# Minibinder mutations against a YCII-related domain-containing protein

The target was a YCII-related domain-containing protein.

Target sequence: MNKYLVIYHAPVSAVKAMASATDEEKAAAMQPWFAWKEEMGEHLLDMGSPLFGGLKLNDNGTAVASQKEVTGYSMIQAASYDQAKELLIGHPHLRNGACEIEVHEAISM

Starting binder sequence: SPPGGRSPEEEIAILQLMIAFRILQRGDDDPEAKRRFAPLLEELAEEAPPEHASFYRFLLRELRR

Co-folded model of the target and the binder:
């Protein structure tokens, strides 16, 4: 099994839309995340967390707001990139066409 | 403060999302965390305005599944 970092991206407009949603709409949006957790079983190493307000650091010690639109992460395990991709097909985050997932192997030494 | 500023509504939504993901992270692997979160969610569901109570009841239901 290899470990993969799953990075969630969403534009500010999608984040603001969720913040404006009714409680019922929020619950409906979150229910598929609970379902995905169940489906992943032992493939899910860490559900992760939402991420907001990221910084981009530069070499002179100053920082600016990140423009990468990173909004969360998870850690998963899979036999290959092909399986990691297969496990992420139909992920709730991708139901919004403006949202994206990146998956990167955390290489074990 | 965050870049671009956040409205009070956005701050509430972020807090609700943080609670949801804490339940997701801990529900299967930490039964003691489940016991700590259930009373909080019960209190939130009972005392929150109606527009927020249904989300806390949803989270409580998922926690106990």
């Amino acid at each position: 099994m290899n470990k993969y970092l799953v990075i969630y991206h969403a534009p500010v407009s999608a984040v603001k839309a969720m913040a404006s949603a009714t409680d019922e709409e929020k619950a409906a949006a979150m229910q598929p995340w609970f379902a995905w957790k169940e489906e992943m079983g032992e493939h899910l190493l860490d559900m992760g967390s939402p991420l907001f307000g990221g910084l981009k650091l530069n070499d002179n010690g100053t920082a600016v707001a990140s423009q990468k639109e990173v909004t969360g992460y998870s850690m998963i395990q899979a036999a290959s990139y092909d399986q990691a991709k297969e496990l992420l097909i139909g992920h709730p985050h991708l139901r919004n066409g403006a949202c994206e997932i990146e998956v990167h192997e955390a290489i074990s030494m | 403060s965050p870049p671009g500023g956040r409205s009070p509504e956005e701050e509430i939504a972020i807090l609700q999302l943080m609670i949801a993901f804490r339940i997701l992270q801990r529900g299967d692997d930490d039964p003691e965390a489940k016991r700590r979160f259930a009373p909080l969610l019960e209190e939130l569901a009972e005392e929150a305005p109606p527009e927020h109570a249904s989300f806390y009841r949803f989270l409580l239901r998922e926690l106990r599944r």

All structures and changes in binding described here were predicted by computation, and none was confirmed by measurement.

## L24M and E62R

The predicted verdict on L24M with E62R was essentially unchanged binding. The starting binder had no reliable placement on the target, so there were no old contacts to compare. In the variant, Met24 in helix 1 lay against the target's Trp33, Phe34, Lys37 and Met47, and Arg62 in helix 3 touched the target's Phe34. These plausible contacts brought no advantage, and the starting design remained the parent sequence.

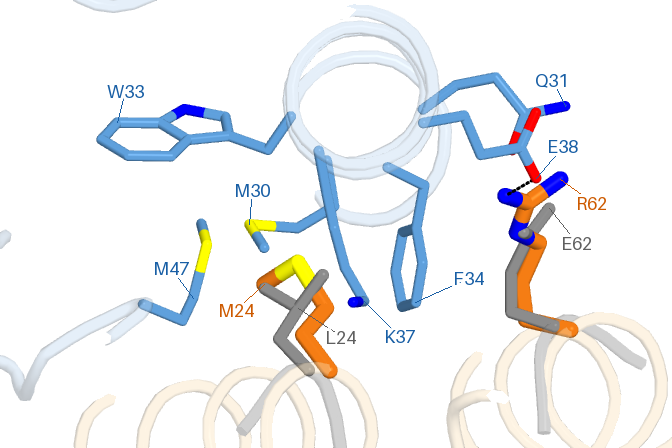
L24M and E62R near the target's Trp33, Phe34, Lys37 and Met47, with old side chains gray, new ones orange and target residues blue. Dashes in these pictures mark polar contacts in a single prediction; the text goes by what most predictions agree on, which may be fewer bonds.

## F21L and F55Q

For F21L with F55Q, the computed consequence was a loss of binding. Helices 1 and 3 each gave up an aromatic ring, which may have removed useful hydrophobic surface. Neither parent nor variant docked convincingly, so contacts could not confirm this. Both mutations were dropped.

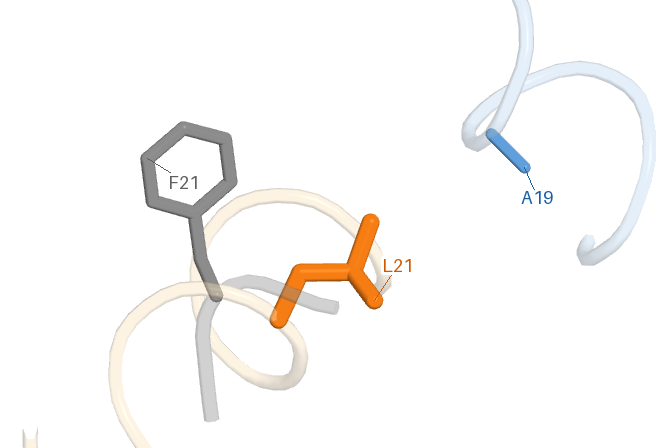
F21L near the target's Ala19, with the old binder laid onto the new pose.

## L17R and A20S

With L17R and A20S, the binder's predicted affinity fell. Two nonpolar side chains in helix 1 became charged or polar, which would be costly if they had to be buried. The pose remained too uncertain to tell, and the pair was discarded.

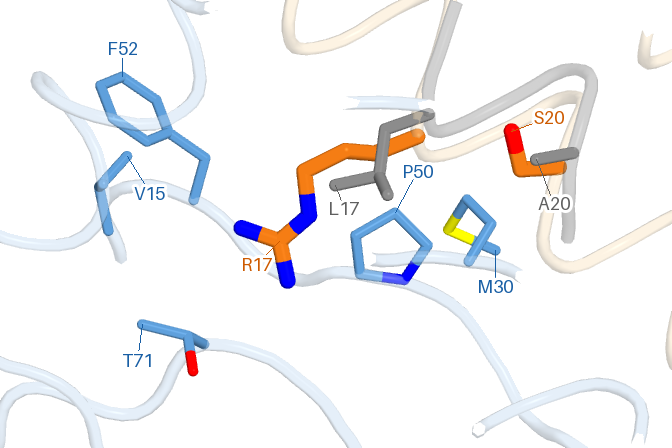
L17R and A20S with the target's Val15, Met30, Pro50 and Phe52.

## F21L and R65Y

Pairing F21L with R65Y, at the binder's C-terminus, was predicted to be unfavorable. Again there was no trustworthy pose. Both variants containing F21L had now fared worse, hinting that the ring mattered, although each carried another mutation. The parent sequence stayed.

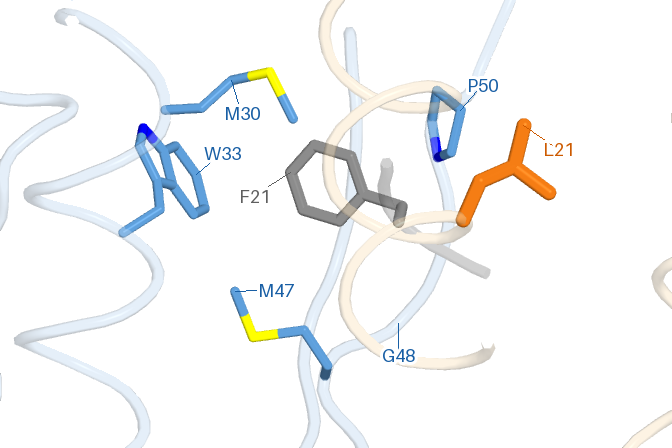
F21L with the target's Met30, Trp33, Met47 and Pro50.

## A13L and E51Q

The computed verdict on A13L with E51Q was improved binding. Where the parent had lacked a dependable pose, Leu13 in helix 1 now packed against the target's Met18 and Ala19. Gln51, in a binder loop, grazed the target's Asp23. Leucine could have reached a hydrophobic patch that alanine was too short for, while glutamine removed a negative charge near an aspartate. Either might have helped, and both entered the parent sequence.

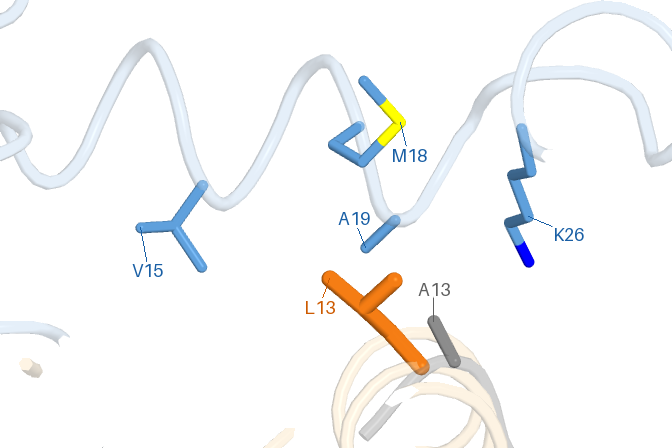
A13L with the target's Val15, Met18, Ala19 and Lys26.

## L24M, R26Y and S54G

The consequence of L24M, R26Y and S54G together was a large predicted gain in binding. Met24 occupied the same site as Leu24, against the target's Trp33, Phe34, Lys37 and Met47. Backbone hydrogen bonds to that lysine from binder positions 24 and 26 disappeared, and Tyr26 made no lasting contact. In helix 3, Ser54 had only brushed the target's Asp23 and Glu24, whereas Gly54 formed a backbone hydrogen bond to Asp23.

The binder's Phe21 also traded contact with the target's Met30 for Gly48. Its Gln25 moved a hydrogen bond from the target's Gly48 backbone to that of Met47, and packed on that methionine too. Flexible methionine and tiny glycine may have let the helices settle better, but no single mutation could be credited. All three were carried forward.

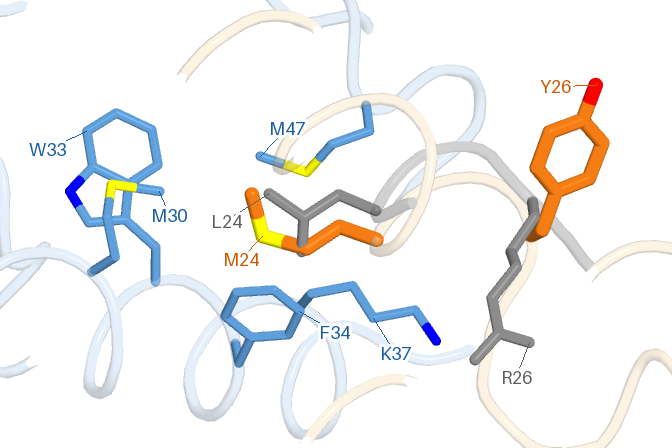
L24M and R26Y with the target's Trp33, Phe34, Lys37 and Met47.

## E9D and M18Q

Under E9D and M18Q, both in helix 1, predicted affinity held steady. Asp9 touched the target's Ala19 as Glu9 had, and the binder's Glu10 joined it. Gln18 rested on the target's Pro50, which the binder's methionine had hardly reached. The added contacts brought no evident benefit, and neither mutation was kept.

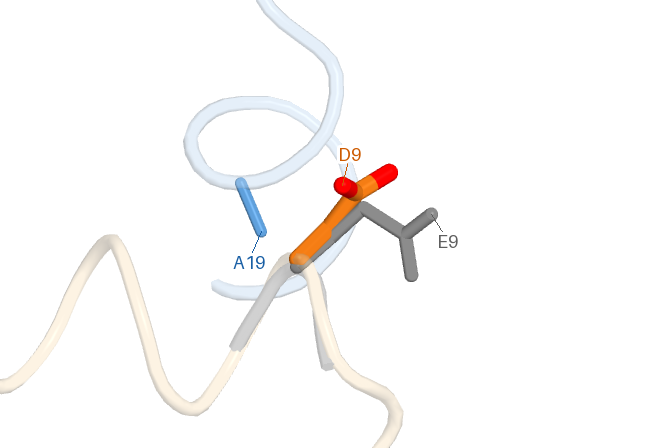
E9D beside the target's Ala19.

## E9R and L13M

The effect of E9R with L13M was computed to be neutral. Arg9 still met the target's Ala19 despite the reversed charge. Met13 retained leucine's contacts with the target's Met18 and Ala19 and extended to Phe52, while the binder's Ala20 picked up the target's Phe34. Either hydrophobic side chain seemed acceptable at position 13, and the parent sequence was unchanged.

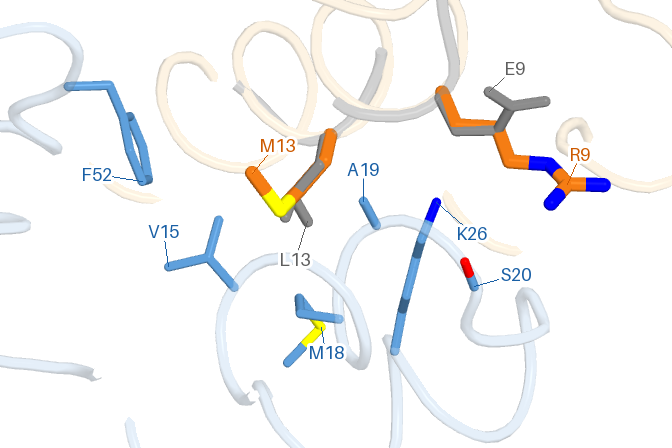
L13M and E9R with the target's Met18, Ala19 and Phe52.

## E46R

The verdict on E46R was no real change in predicted binding. This helix 2 position had no persistent target contact with either residue, which probably explained why its charge mattered so little. Glu46 stayed in the binder.

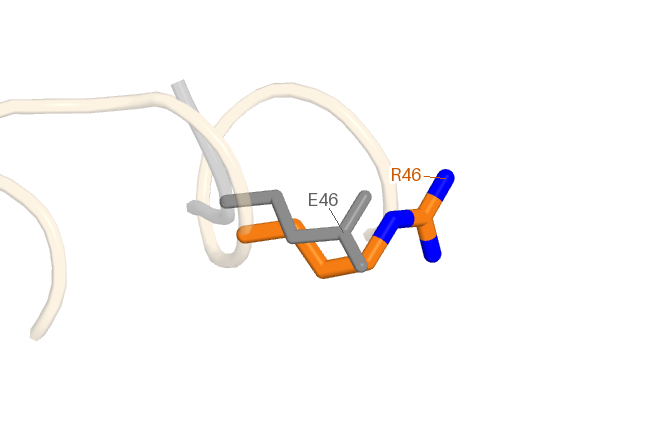
E46R, with no target residue close enough to be drawn.

## P39A

For P39A, the modelled consequence was a large gain in binding. Neither proline nor alanine at this helix 2 position made steady contact with the target. Elsewhere, the binder's Ala20 gained packing on the target's Met30, and its Asp28 formed a salt bridge with the target's Lys37. Binder Gln25 stopped packing on target Met47, and binder Ala53 lost a backbone hydrogen bond to target Asp23.

Proline lacks a backbone NH and can distort a helix, whereas alanine favors one. The benefit therefore probably came indirectly, from a fold that presented the binding helices better. P39A joined the parent sequence.

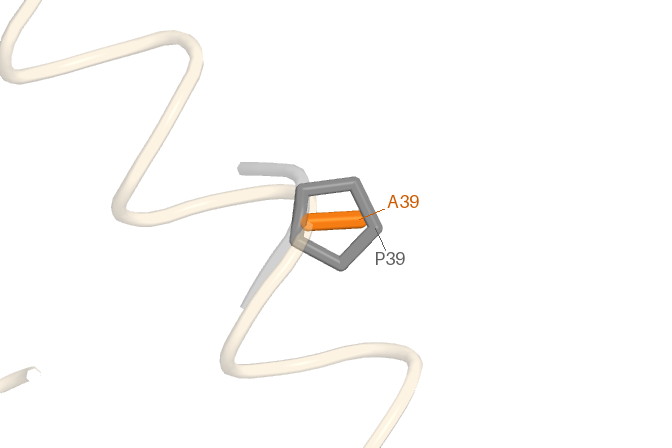
P39A, with no target residue near enough to appear.

## E9D

With E9D alone, expected affinity stayed level. The shorter acid kept the same contact with the target's Ala19, suggesting that glutamate's extra length contributed little. The mutation was not adopted.

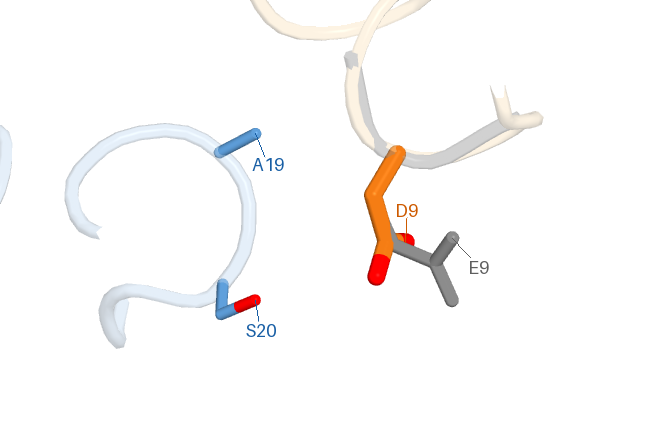
E9D with the target's Ala19 and Ser20.

## G54S, F58Y and E62L

The helix 3 combination G54S, F58Y and E62L was predicted to be unfavorable. Ser54 kept the backbone hydrogen bond to the target's Asp23 and added another, and Leu62 touched the target's Phe34 as Glu62 had. Phe58 had packed against the target's Ala27, Met30, Gln31 and Phe34. Tyr58 retained only the Ala27 packing and hydrogen-bonded to the Gln31 backbone. The new polar bonds may not have repaid the lost hydrophobic contact, though the mutations were not separated. All were rejected.

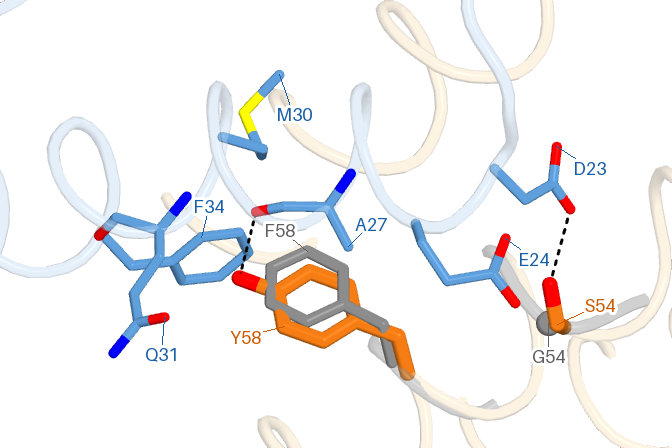
F58Y and G54S with the target's Asp23, Ala27, Met30, Gln31 and Phe34.

## Q51R

The computed verdict on Q51R was unchanged binding. A positive charge near the target's Asp23 might have formed a salt bridge, but arginine only skimmed that residue from the binder's loop, just as glutamine had. Gln51 remained.

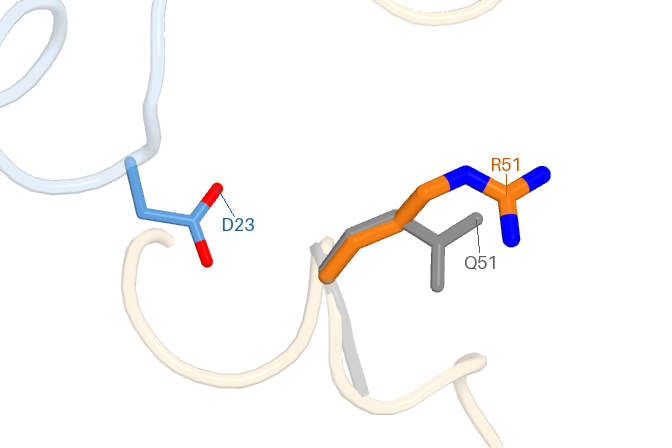
Q51R near the target's Asp23.

## D28Y

D28Y made no appreciable difference to predicted binding. Asp28, in helix 1, had paired with the target's Lys37 but also sat close to its negatively charged Glu38. Tyr28 only lightly touched the target's Phe34 and Lys37. Losing an attraction and a repulsion together may have cancelled out, and the parent sequence kept its aspartate.

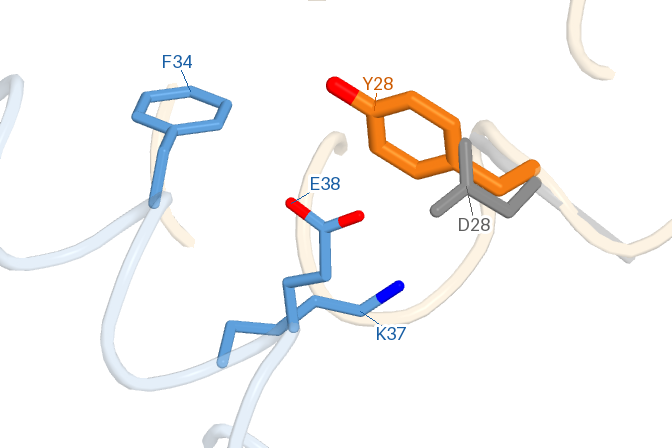
D28Y with the target's Phe34, Lys37 and Glu38.

## F58S and L59F

With F58S and L59F in helix 3, predicted affinity fell sharply. Ser58 held none of phenylalanine's contacts with the target's Ala27, Met30, Gln31 and Phe34. Phe59 added the target's Met30 to leucine's contact with Phe34, but a ring one position along apparently could not substitute.

The binder also lost Gly54's hydrogen bond to the target's Asp23 and Gln25's hold on the target's Asp46 and Met47. New hydrogen bonds from binder Gln16 and His52 to target Asp23, and packing of binder Leu13 on target Lys26, did not compensate. The variant was discarded.

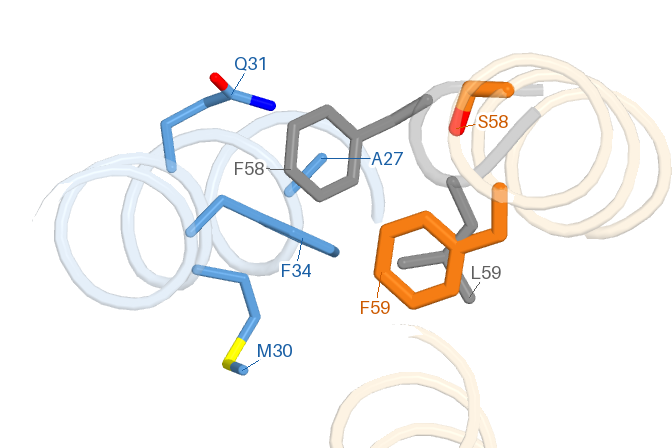
F58S and L59F with the target's Ala27, Met30, Gln31 and Phe34.

## R6N, E10R and E62Q

The modelled effect of R6N, E10R and E62Q was unfavorable. Arg6, in the binder's N-terminal loop, had lain against the target's Phe52, and the shorter asparagine lost that contact. Position 10 in helix 1 switched from the target's Ala19 to Phe52, while Gln62 still touched the target's Phe34. The binder's Ala20 also left the target's Met30. Lost packing was a plausible cause, but could not be assigned to one mutation. None was retained.

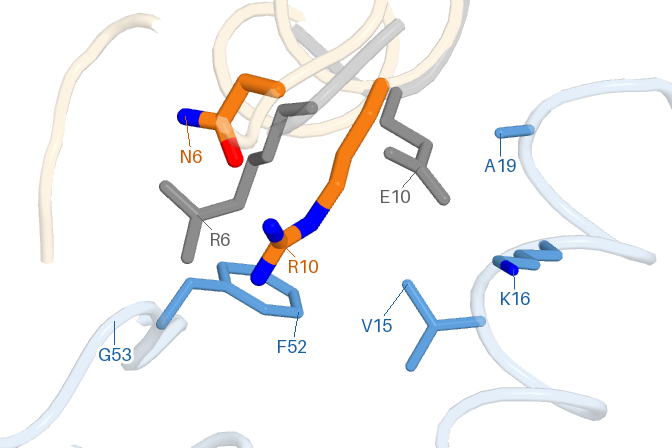
E10R and R6N with the target's Lys16, Ala19 and Phe52.

## F55L and R65E

The predicted verdict on F55L with R65E was reduced binding. Leu55 preserved phenylalanine's backbone hydrogen bond to the target's Asp23 and its packing on Asp23, Lys26, Ala27 and Met30. Binder position 65 stayed clear of the target.

Farther away, the binder's Asp28 lost its salt bridge to the target's Lys37. Its Gln25 gave up the target's Asp46 and the Met47 backbone hydrogen bond, packing on Met47 instead. The smaller leucine may have shifted the binder, although the terminal charge reversal could not be excluded. The parent sequence stood.

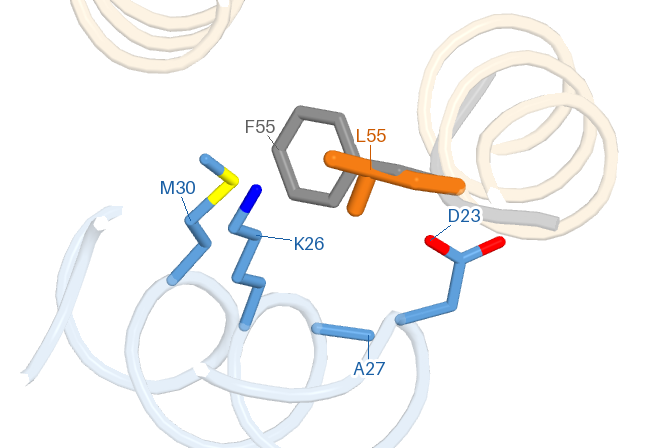
F55L with the target's Asp23, Lys26, Ala27 and Met30.

## E9V, A53N and E62L

For E9V, A53N and E62L, the computed consequence was a loss of binding. Each new residue kept its predecessor's partner on the target: Val9 met Ala19, Asn53 grazed Asp23, and Leu62 touched Phe34. The target's Phe34 lost contact with the binder's Phe58 and gained its Ala20. That exchange might have mattered, but the contacts offered no clear explanation. These mutations were dropped.

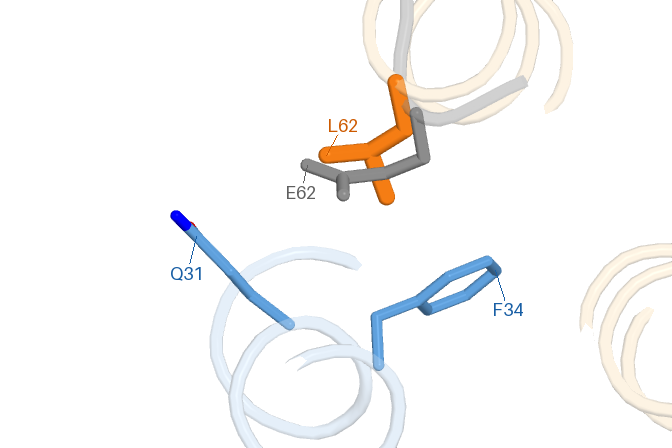
E62L with the target's Gln31 and Phe34.

## The final design and what the target favors

The best design was the P39A variant, which also carried A13L, L24M, R26Y, E51Q and S54G. It had a confidently modelled interface and was predicted to bind far better than the starting binder.

Final binder sequence: SPPGGRSPEEEILILQLMIAFRIMQYGDDDPEAKRRFAALLEELAEEAPPQHAGFYRFLLRELRR

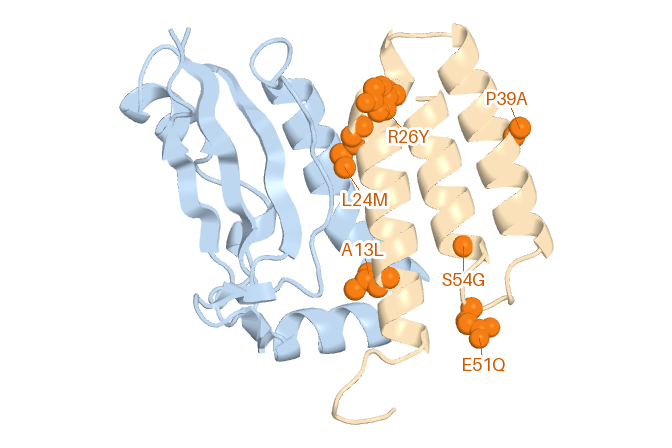
The whole final complex, with the target pale blue, the binder pale orange and side chains that differ from the start as orange spheres.

The predictions favored a largely hydrophobic face built from helices 1 and 3. In helix 1, that meant leucine or methionine at position 13 against the target's Met18 and Ala19, and Leu17 against its Pro50 and Phe52. The binder's Ala20 met the target's Met30, its Phe21 covered the target's Trp33 and the loop from Met47 to Pro50, and its Met24 lay among the target's Trp33, Phe34, Lys37 and Met47. In helix 3, the models favored phenylalanines at 55 and 58, along the target helix running from Asp23 to Phe34.

Polar contacts bordered this face, with the binder's Gln16, Gln25 and Gly54 bonding to the target's Lys26, Met47 backbone and Asp23, respectively. The salt bridge from binder Asp28 appeared dispensable, and binder positions 9, 46 and 51 tolerated changes of charge. Away from the interface, alanine was strongly preferred to proline at binder position 39.

The predictions argued against shrinking or adding polarity to the binder's phenylalanines at 21, 55 and 58, and against polar residues at 17 and 20, though those changes were only tried in combination. Overall, they favored keeping hydrophobic packing intact over trading it for extra hydrogen bonds.